Interviewer: The target is an MmcB family DNA repair protein from Maricaulis, possibly just one domain: MSRDDVASTANPLIDDAQALTRGAARLLWHMGYSAVPEFSLPDGRRADLAALGRKGEITIIEIKSGLADFRADSKWTNYAGYCDRLYFAVSERFPRDVIPDDAGLIIADGFGGAIVRESPILKLAPARRKALTLRFARAAADRLMRVGEPSADTASTAD

The starting binder is a nanobody, numbered sequentially along its chain: QVQLQESGGGLVQAGGSLRLSCAASGSISSIDEMGWYRQAPGKQRELVAVISSGGAGYADSVKGRFTISRDNAKNTVYLQMDSLRPEDTAVYYCNALKSRLLFLFYWGQGTQVTVSS

Folding the sequences together gives this model.
Amino acid sequence: MSRDDVASTANPLIDDAQALTRGAARLLWHMGYSAVPEFSLPDGRRADLAALGRKGEITIIEIKSGLADFRADSKWTNYAGYCDRLYFAVSERFPRDVIPDDAGLIIADGFGGAIVRESPILKLAPARRKALTLRFARAAADRLMRVGEPSADTASTAD
Amino acid sequence: QVQLQESGGGLVQAGGSLRLSCAASGSISSIDEMGWYRQAPGKQRELVAVISSGGAGYADSVKGRFTISRDNAKNTVYLQMDSLRPEDTAVYYCNALKSRLLFLFYWGQGTQVTVSS
């Protein structure tokens, strides 16, 4: 049958870092979490995704688009002090047996994702939880103001 | 800041076809992805299909039967639904995602699709 008016041969989703991030974020949203990308931590590091649960659970997700990306990142263990749960999000084609079992695992693509291994519960100190929750709230509120700026949308087309 | 308007829903017999449309307006230049969700009575809303500059993706339940496509000149996304089954009966919602600074979801009002046996 000819469906020539439709690009039904549309390319499959690319498994790049941005696609994985959208899929992981969509998974988190459906689970009832509130997530932000590129979350600044007090020590100056930046998590790929941070998510806040209804009861104040803090989850960090690190996006790894490939094995070379994972092997180059020796800093991932530093996130464990800033969350209740830590996940890696990788594509279905990623060799997931290299992911340490002291972190959780999400398989994602641009469509969505699934938790295939639950993160162990990391012990987040109460004072650190309070500080991170405040940081999360301020980051989200400040970014919301910038998303609404007229120059942000109009300037994005300039080049 | 993004408005989404769905159309094309209705009643169709099993094995039939429908084409849904979703026109986007407002601050649309920063939209990273558009897609379709559906919600059947008593069930949770589920993602059906997405389209971005990186391609298209589908739920397993609709692969091979549904096709998402995009007309950039009209800022419109389509969902061609073929070989429809009674279990496809749901309200279908258009969705847009901006993801640069925050994850911002925008929703249409929904359009009813009813597939009779």

How does it sit?

Designer: Its CDR3 lays hydrophobic side chains across the target's helices and strands. CDR1 meets the target's Arg22 and Arg26, while CDR2 lies against loops around Ile14 and Phe111. All structures and binding outcomes here are computed, not measured. Each variant is compared with the best design so far, the template.

Interviewer: Take S99W in CDR3, where serine only grazes the target's Arg22 and Pro37.

Designer: Predicted binding is much weaker. Tryptophan packs against Gln18, Thr21, Arg22 and Pro37, but the pose shifts and CDR2 loses backbone hydrogen bonds to Asn11 and Ile14. Accommodating the ring may cost this template more than it gains.

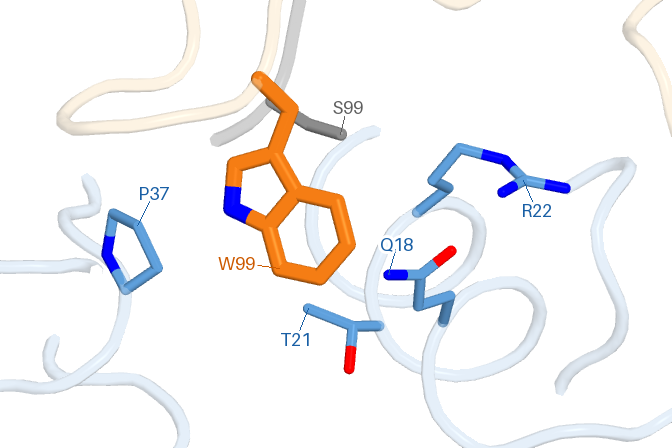
S99W beside the target's Gln18, Thr21, Arg22 and Pro37, with the old side chain gray, the new one orange and target residues blue. Dashes in these pictures mark polar contacts in a single prediction; the text goes by what most predictions agree on, which may be fewer bonds.

Interviewer: What about L102G? That CDR3 leucine rests on the target's Ala140, Arg143 and Leu144.

Designer: The variant underperforms badly in silico, with no reliable pose. Glycine probably both strips away packing against the helix and loosens the loop.

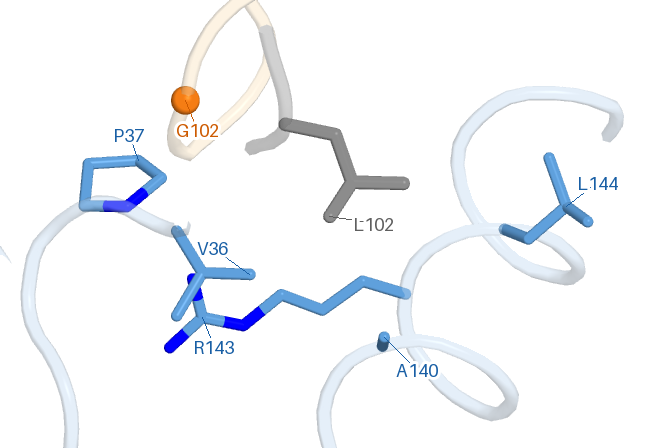
L102G, overlaid on the template's pose, near the target's Ala140, Arg143 and Leu144.

Interviewer: Leu97, also in CDR3, lies against the target's Arg22. What does L97F do?

Designer: Computed binding goes down. Phenylalanine still meets Arg22, but the binder moves, losing the same CDR2 hydrogen bonds and its Leu47 contact with Arg26. The ring may be too bulky here.

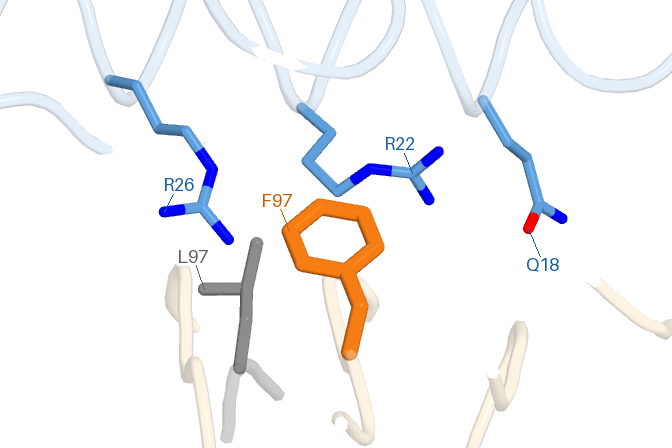
L97F with the target's Gln18, Arg22 and Arg26.

Interviewer: And F105Y, where CDR3 packs against the target's Trp29?

Designer: Predicted affinity is far lower, and no trustworthy pose emerges. The added hydroxyl might be buried without a hydrogen-bonding partner, though that is a guess.

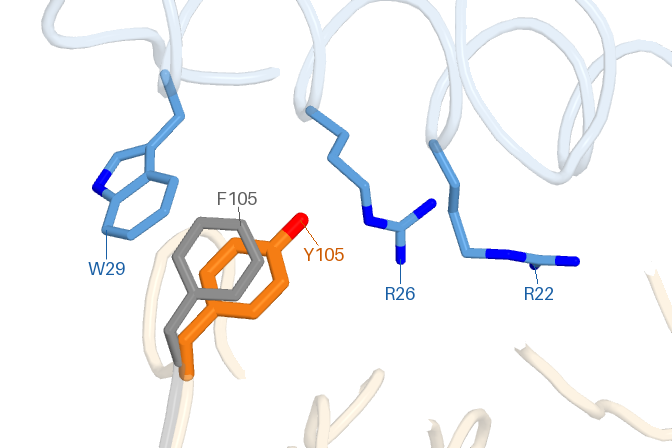
F105Y, placed on the template's pose, near the target's Arg22, Arg26 and Trp29.

Interviewer: Y58F removes a hydroxyl from a CDR2 residue that just brushes the target's Phe111.

Designer: It outperforms in silico and becomes the template. Phenylalanine also hardly reaches Phe111, and the binder's Val50 loses its packing there, so the contacts don't explain the gain.

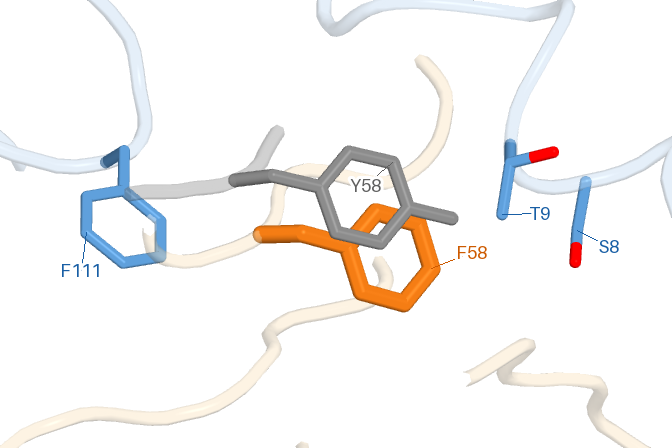
Y58F near the target's Ser8, Thr9 and Phe111.

Interviewer: G54R and G55Y come together in CDR2. Gly54 makes a backbone hydrogen bond to the target's Ile14, and Gly55 skims Asn11, Pro12 and Leu13.

Designer: Predicted binding is stronger, and both changes carry forward. In a shifted pose, Arg54 lies against Asp16, while Tyr55 packs on Gly110 and Phe111 and hydrogen-bonds to the latter's backbone. The binder's Val50 regains Phe111, although Ala56 loses its backbone bonds. Side-chain packing seems to compensate, but neither change can be credited alone.

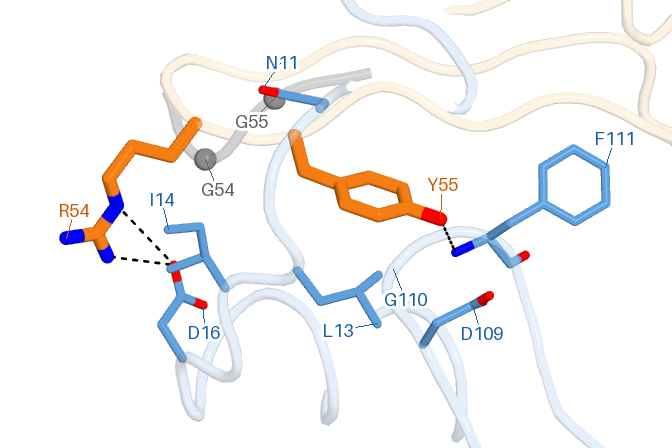
G54R and G55Y among the target's Ile14, Asp16, Gly110 and Phe111.

Interviewer: In CDR1, Glu33 packs on the target's Arg22 and forms salt bridges with it and Arg26. How does E33D fare?

Designer: Predicted affinity is higher, so this is the new template. Aspartate keeps both bridges. The binder's Asp32 now packs on Arg22, and Tyr55 reaches Ile14 and trades its hydrogen bond to Phe111 for one to Arg22, which Ser52 releases. The shorter acid may let its neighbors settle around that arginine.

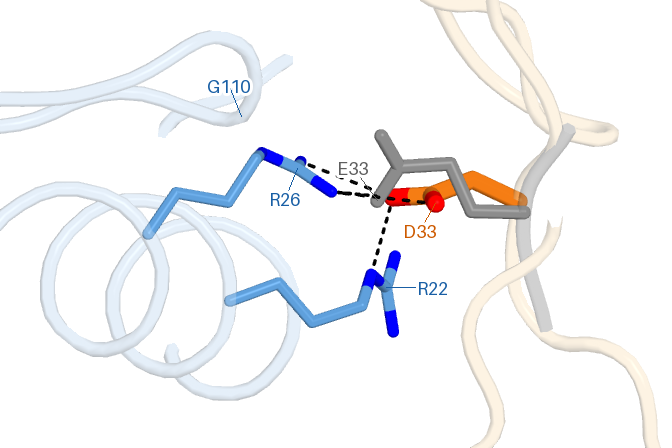
E33D with the target's Arg22, Arg26 and Gly110.

Interviewer: What does S99W do on this template, where Ser99 packs against the target's Arg22?

Designer: Computed binding is about level, so serine stays. Tryptophan meets Gln18, Thr21 and Pro37, and the pose shifts. The binder's Gln44 gains contact with His30, while Ser30 loses its hydrogen bond to Asp153 and Leu101 leaves Val147. Gains and losses appear to cancel. The cost of a change evidently depends on the surrounding design.

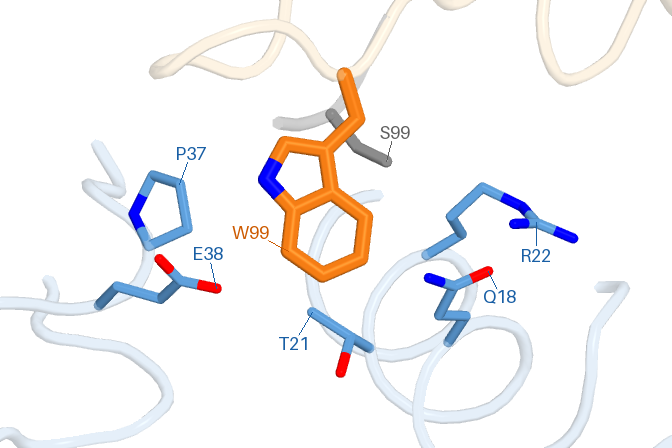
S99W near the target's Gln18, Thr21, Arg22 and Pro37.

Interviewer: Phe58 now rests on the target's Ala7. What if F58Y restores the hydroxyl?

Designer: Predicted affinity hardly moves, and the template keeps phenylalanine. Tyrosine only grazes Phe111. The earlier advantage of phenylalanine doesn't show here, suggesting that either ring serves in this setting.

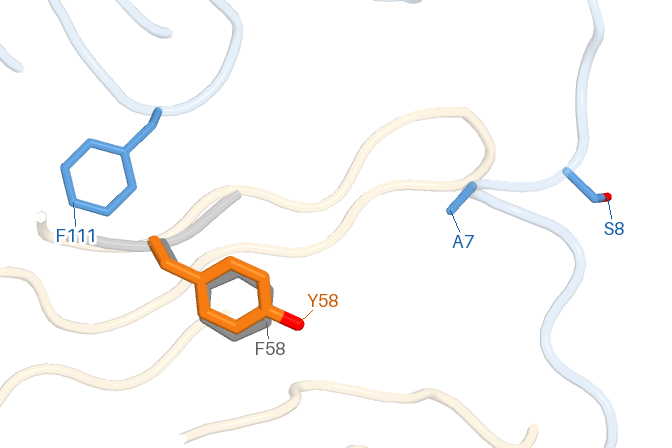
F58Y beside the target's Ala7, Ser8 and Phe111.

Interviewer: Consider V50G. That CDR2 valine packs against the target's Phe111.

Designer: The variant underperforms in silico. Glycine scarcely reaches Phe111, and the binder shifts. Its Asp33 meets Phe111 and its Tyr37 and Asn95 hydrogen-bond to Arg26, but Tyr55 leaves Ile14 and Phe58 leaves Ala7. Valine probably supplies nonpolar support that holds CDR2 in place.

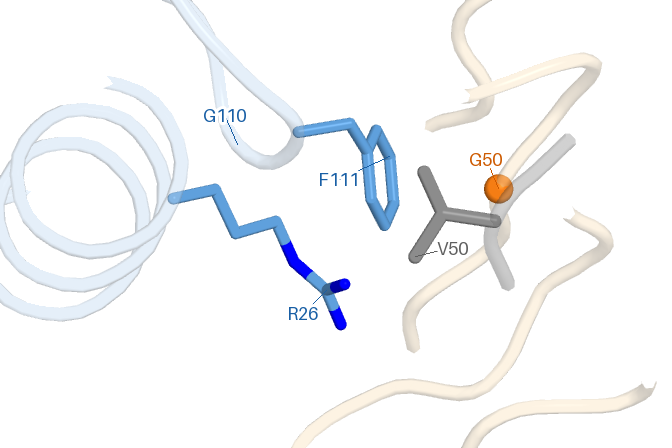
V50G with the target's Arg26, Gly110 and Phe111.

Interviewer: Then S30K with V50D? Ser30 in CDR1 touches and hydrogen-bonds to the target's Asp153, and Val50 sits on Phe111.

Designer: Computed binding goes down sharply, leaving no dependable pose. A charge against the Phe111 ring could be costly, and lysine may not fit where serine did. Either change, or both, could be responsible.

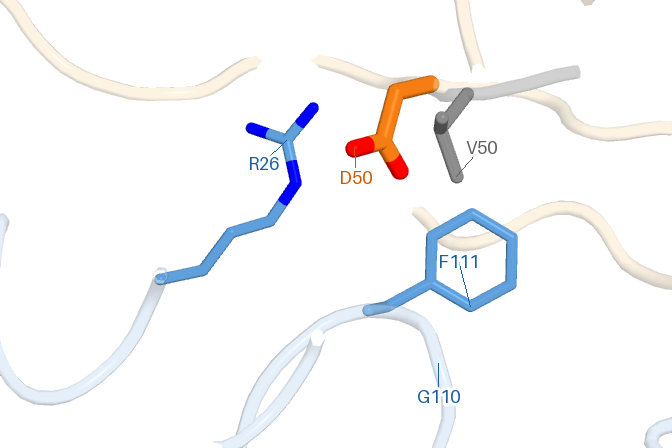
V50D near the target's Arg26, Gly110 and Phe111.

Interviewer: D33P replaces the aspartate that bridges the target's Arg22 and Arg26.

Designer: Predicted binding is far weaker, and the pose is uncertain. Proline cannot form salt bridges and may also distort CDR1. Glutamate and aspartate both make those bridges, which points to the importance of an acid here.

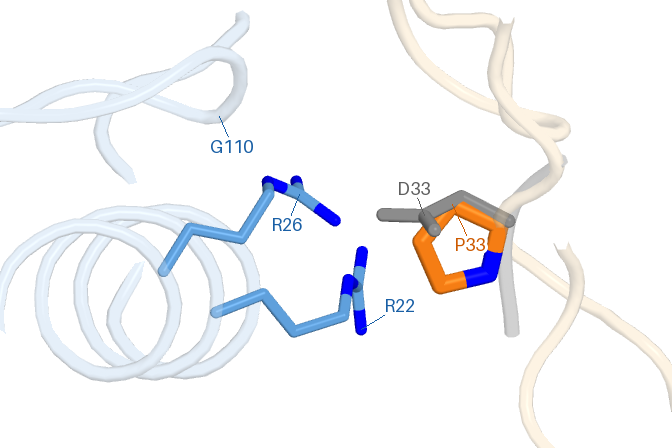
D33P, superimposed on the template's pose, with the target's Arg22, Arg26 and Gly110.

Interviewer: How about D32E with F103L? Asp32 in CDR1 touches the target's Arg22, and Phe103 in CDR3 nestles among Thr21, Ala25, Ala35, Val36, Pro37 and Leu49.

Designer: The pair underperforms by a wide margin in silico. Glutamate still touches Arg22, but leucine loses Thr21 and Val36. The binder's Phe58 and Ser99 also lose packing. An underfilled pocket is plausible, though the two changes aren't separated.

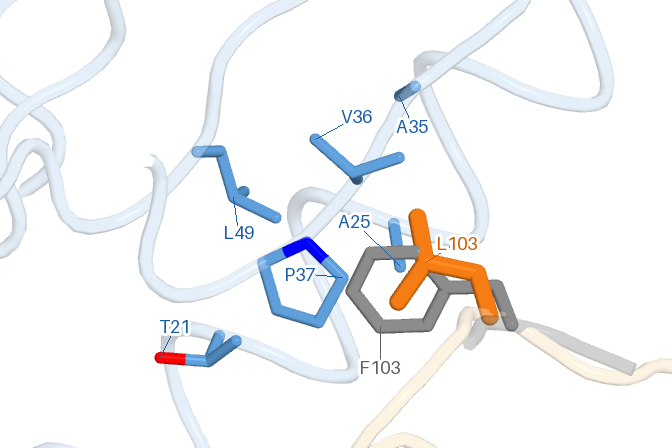
F103L among the target's Thr21, Ala25, Ala35, Val36, Pro37 and Leu49.

Interviewer: Arg54 now forms a salt bridge with the target's Asp16 and a hydrogen bond with Gln18. What happens with R54V?

Designer: Computed binding is essentially unchanged, and arginine stays. Valine makes neither interaction and only brushes Val6, while the binder's Phe58 leaves Ala7. Those polar bonds may be worth little, as often happens when water competes for the same groups.

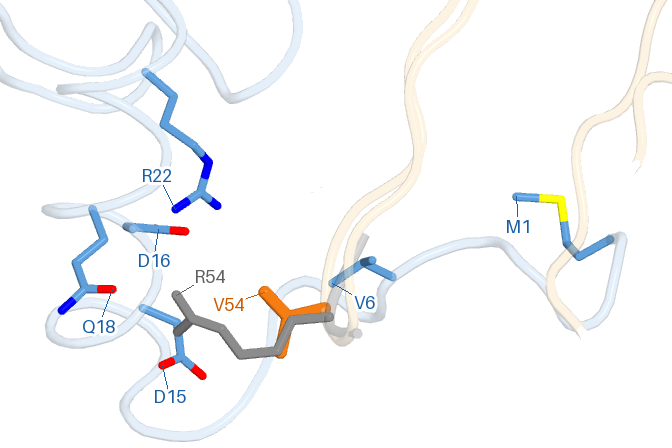
R54V near the target's Val6, Asp16 and Gln18.

Interviewer: And Y55W? Tyr55 packs on the target's Ile14, Ala19 and Gly110 and hydrogen-bonds to Arg22.

Designer: Predicted affinity is about the same, so tyrosine remains. Tryptophan covers Ile14, Gly110 and Phe111 without the hydrogen bond. The binder's Asp33 gains packing on Arg22, and Phe58 loses Ala7. Aromatic coverage may matter more here than the hydroxyl.

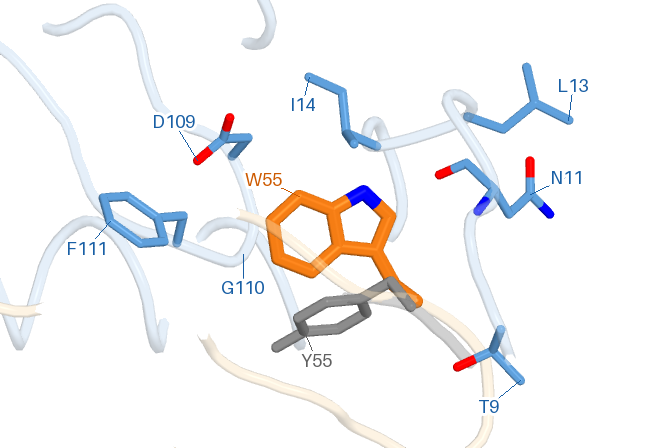
Y55W with the target's Ile14, Gly110 and Phe111.

Interviewer: Which design comes out best overall?

Designer: The one carrying E33D, G54R, G55Y and Y58F. Its predicted binding is much stronger than the starting design's, with a confidently modelled interface: QVQLQESGGGLVQAGGSLRLSCAASGSISSIDDMGWYRQAPGKQRELVAVISSRYAGFADSVKGRFTISRDNAKNTVYLQMDSLRPEDTAVYYCNALKSRLLFLFYWGQGTQVTVSS

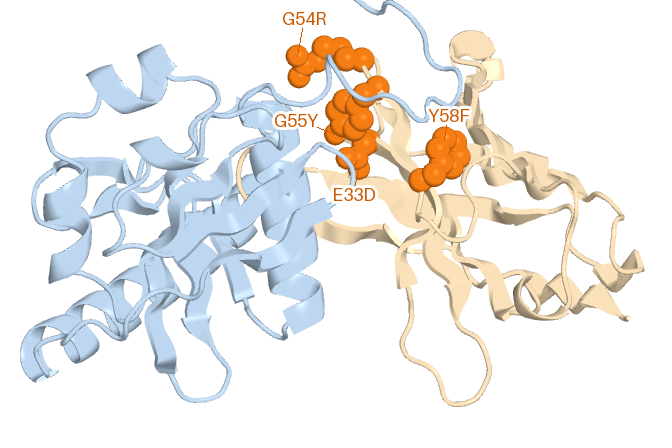
The final complex, with the target pale blue, the binder pale orange and side chains that differ from the start as orange spheres.

Interviewer: What does this target want from a binder?

Designer: The predictions favor an acid at binder position 33, preferably aspartate, facing the target's Arg22 and Arg26. They favor keeping CDR3 hydrophobic, with Leu97 on Arg22, Leu102 against Arg143 and Leu144, and Phe105 on Trp29. Phe103 probably belongs in its pocket too, though it is only changed in a pair.

In CDR2, they favor nonpolar Val50 against the target's Phe111 and accept tyrosine or tryptophan at 55, near Ile14 and Gly110. Positions 54 and 58 look more forgiving.

They argue against glycine at 50 or 102, proline at 33, phenylalanine at 97 and tyrosine at 105, and give reason for caution about a charge at 50. Tryptophan at 99 is neutral at best, despite touching more of the target.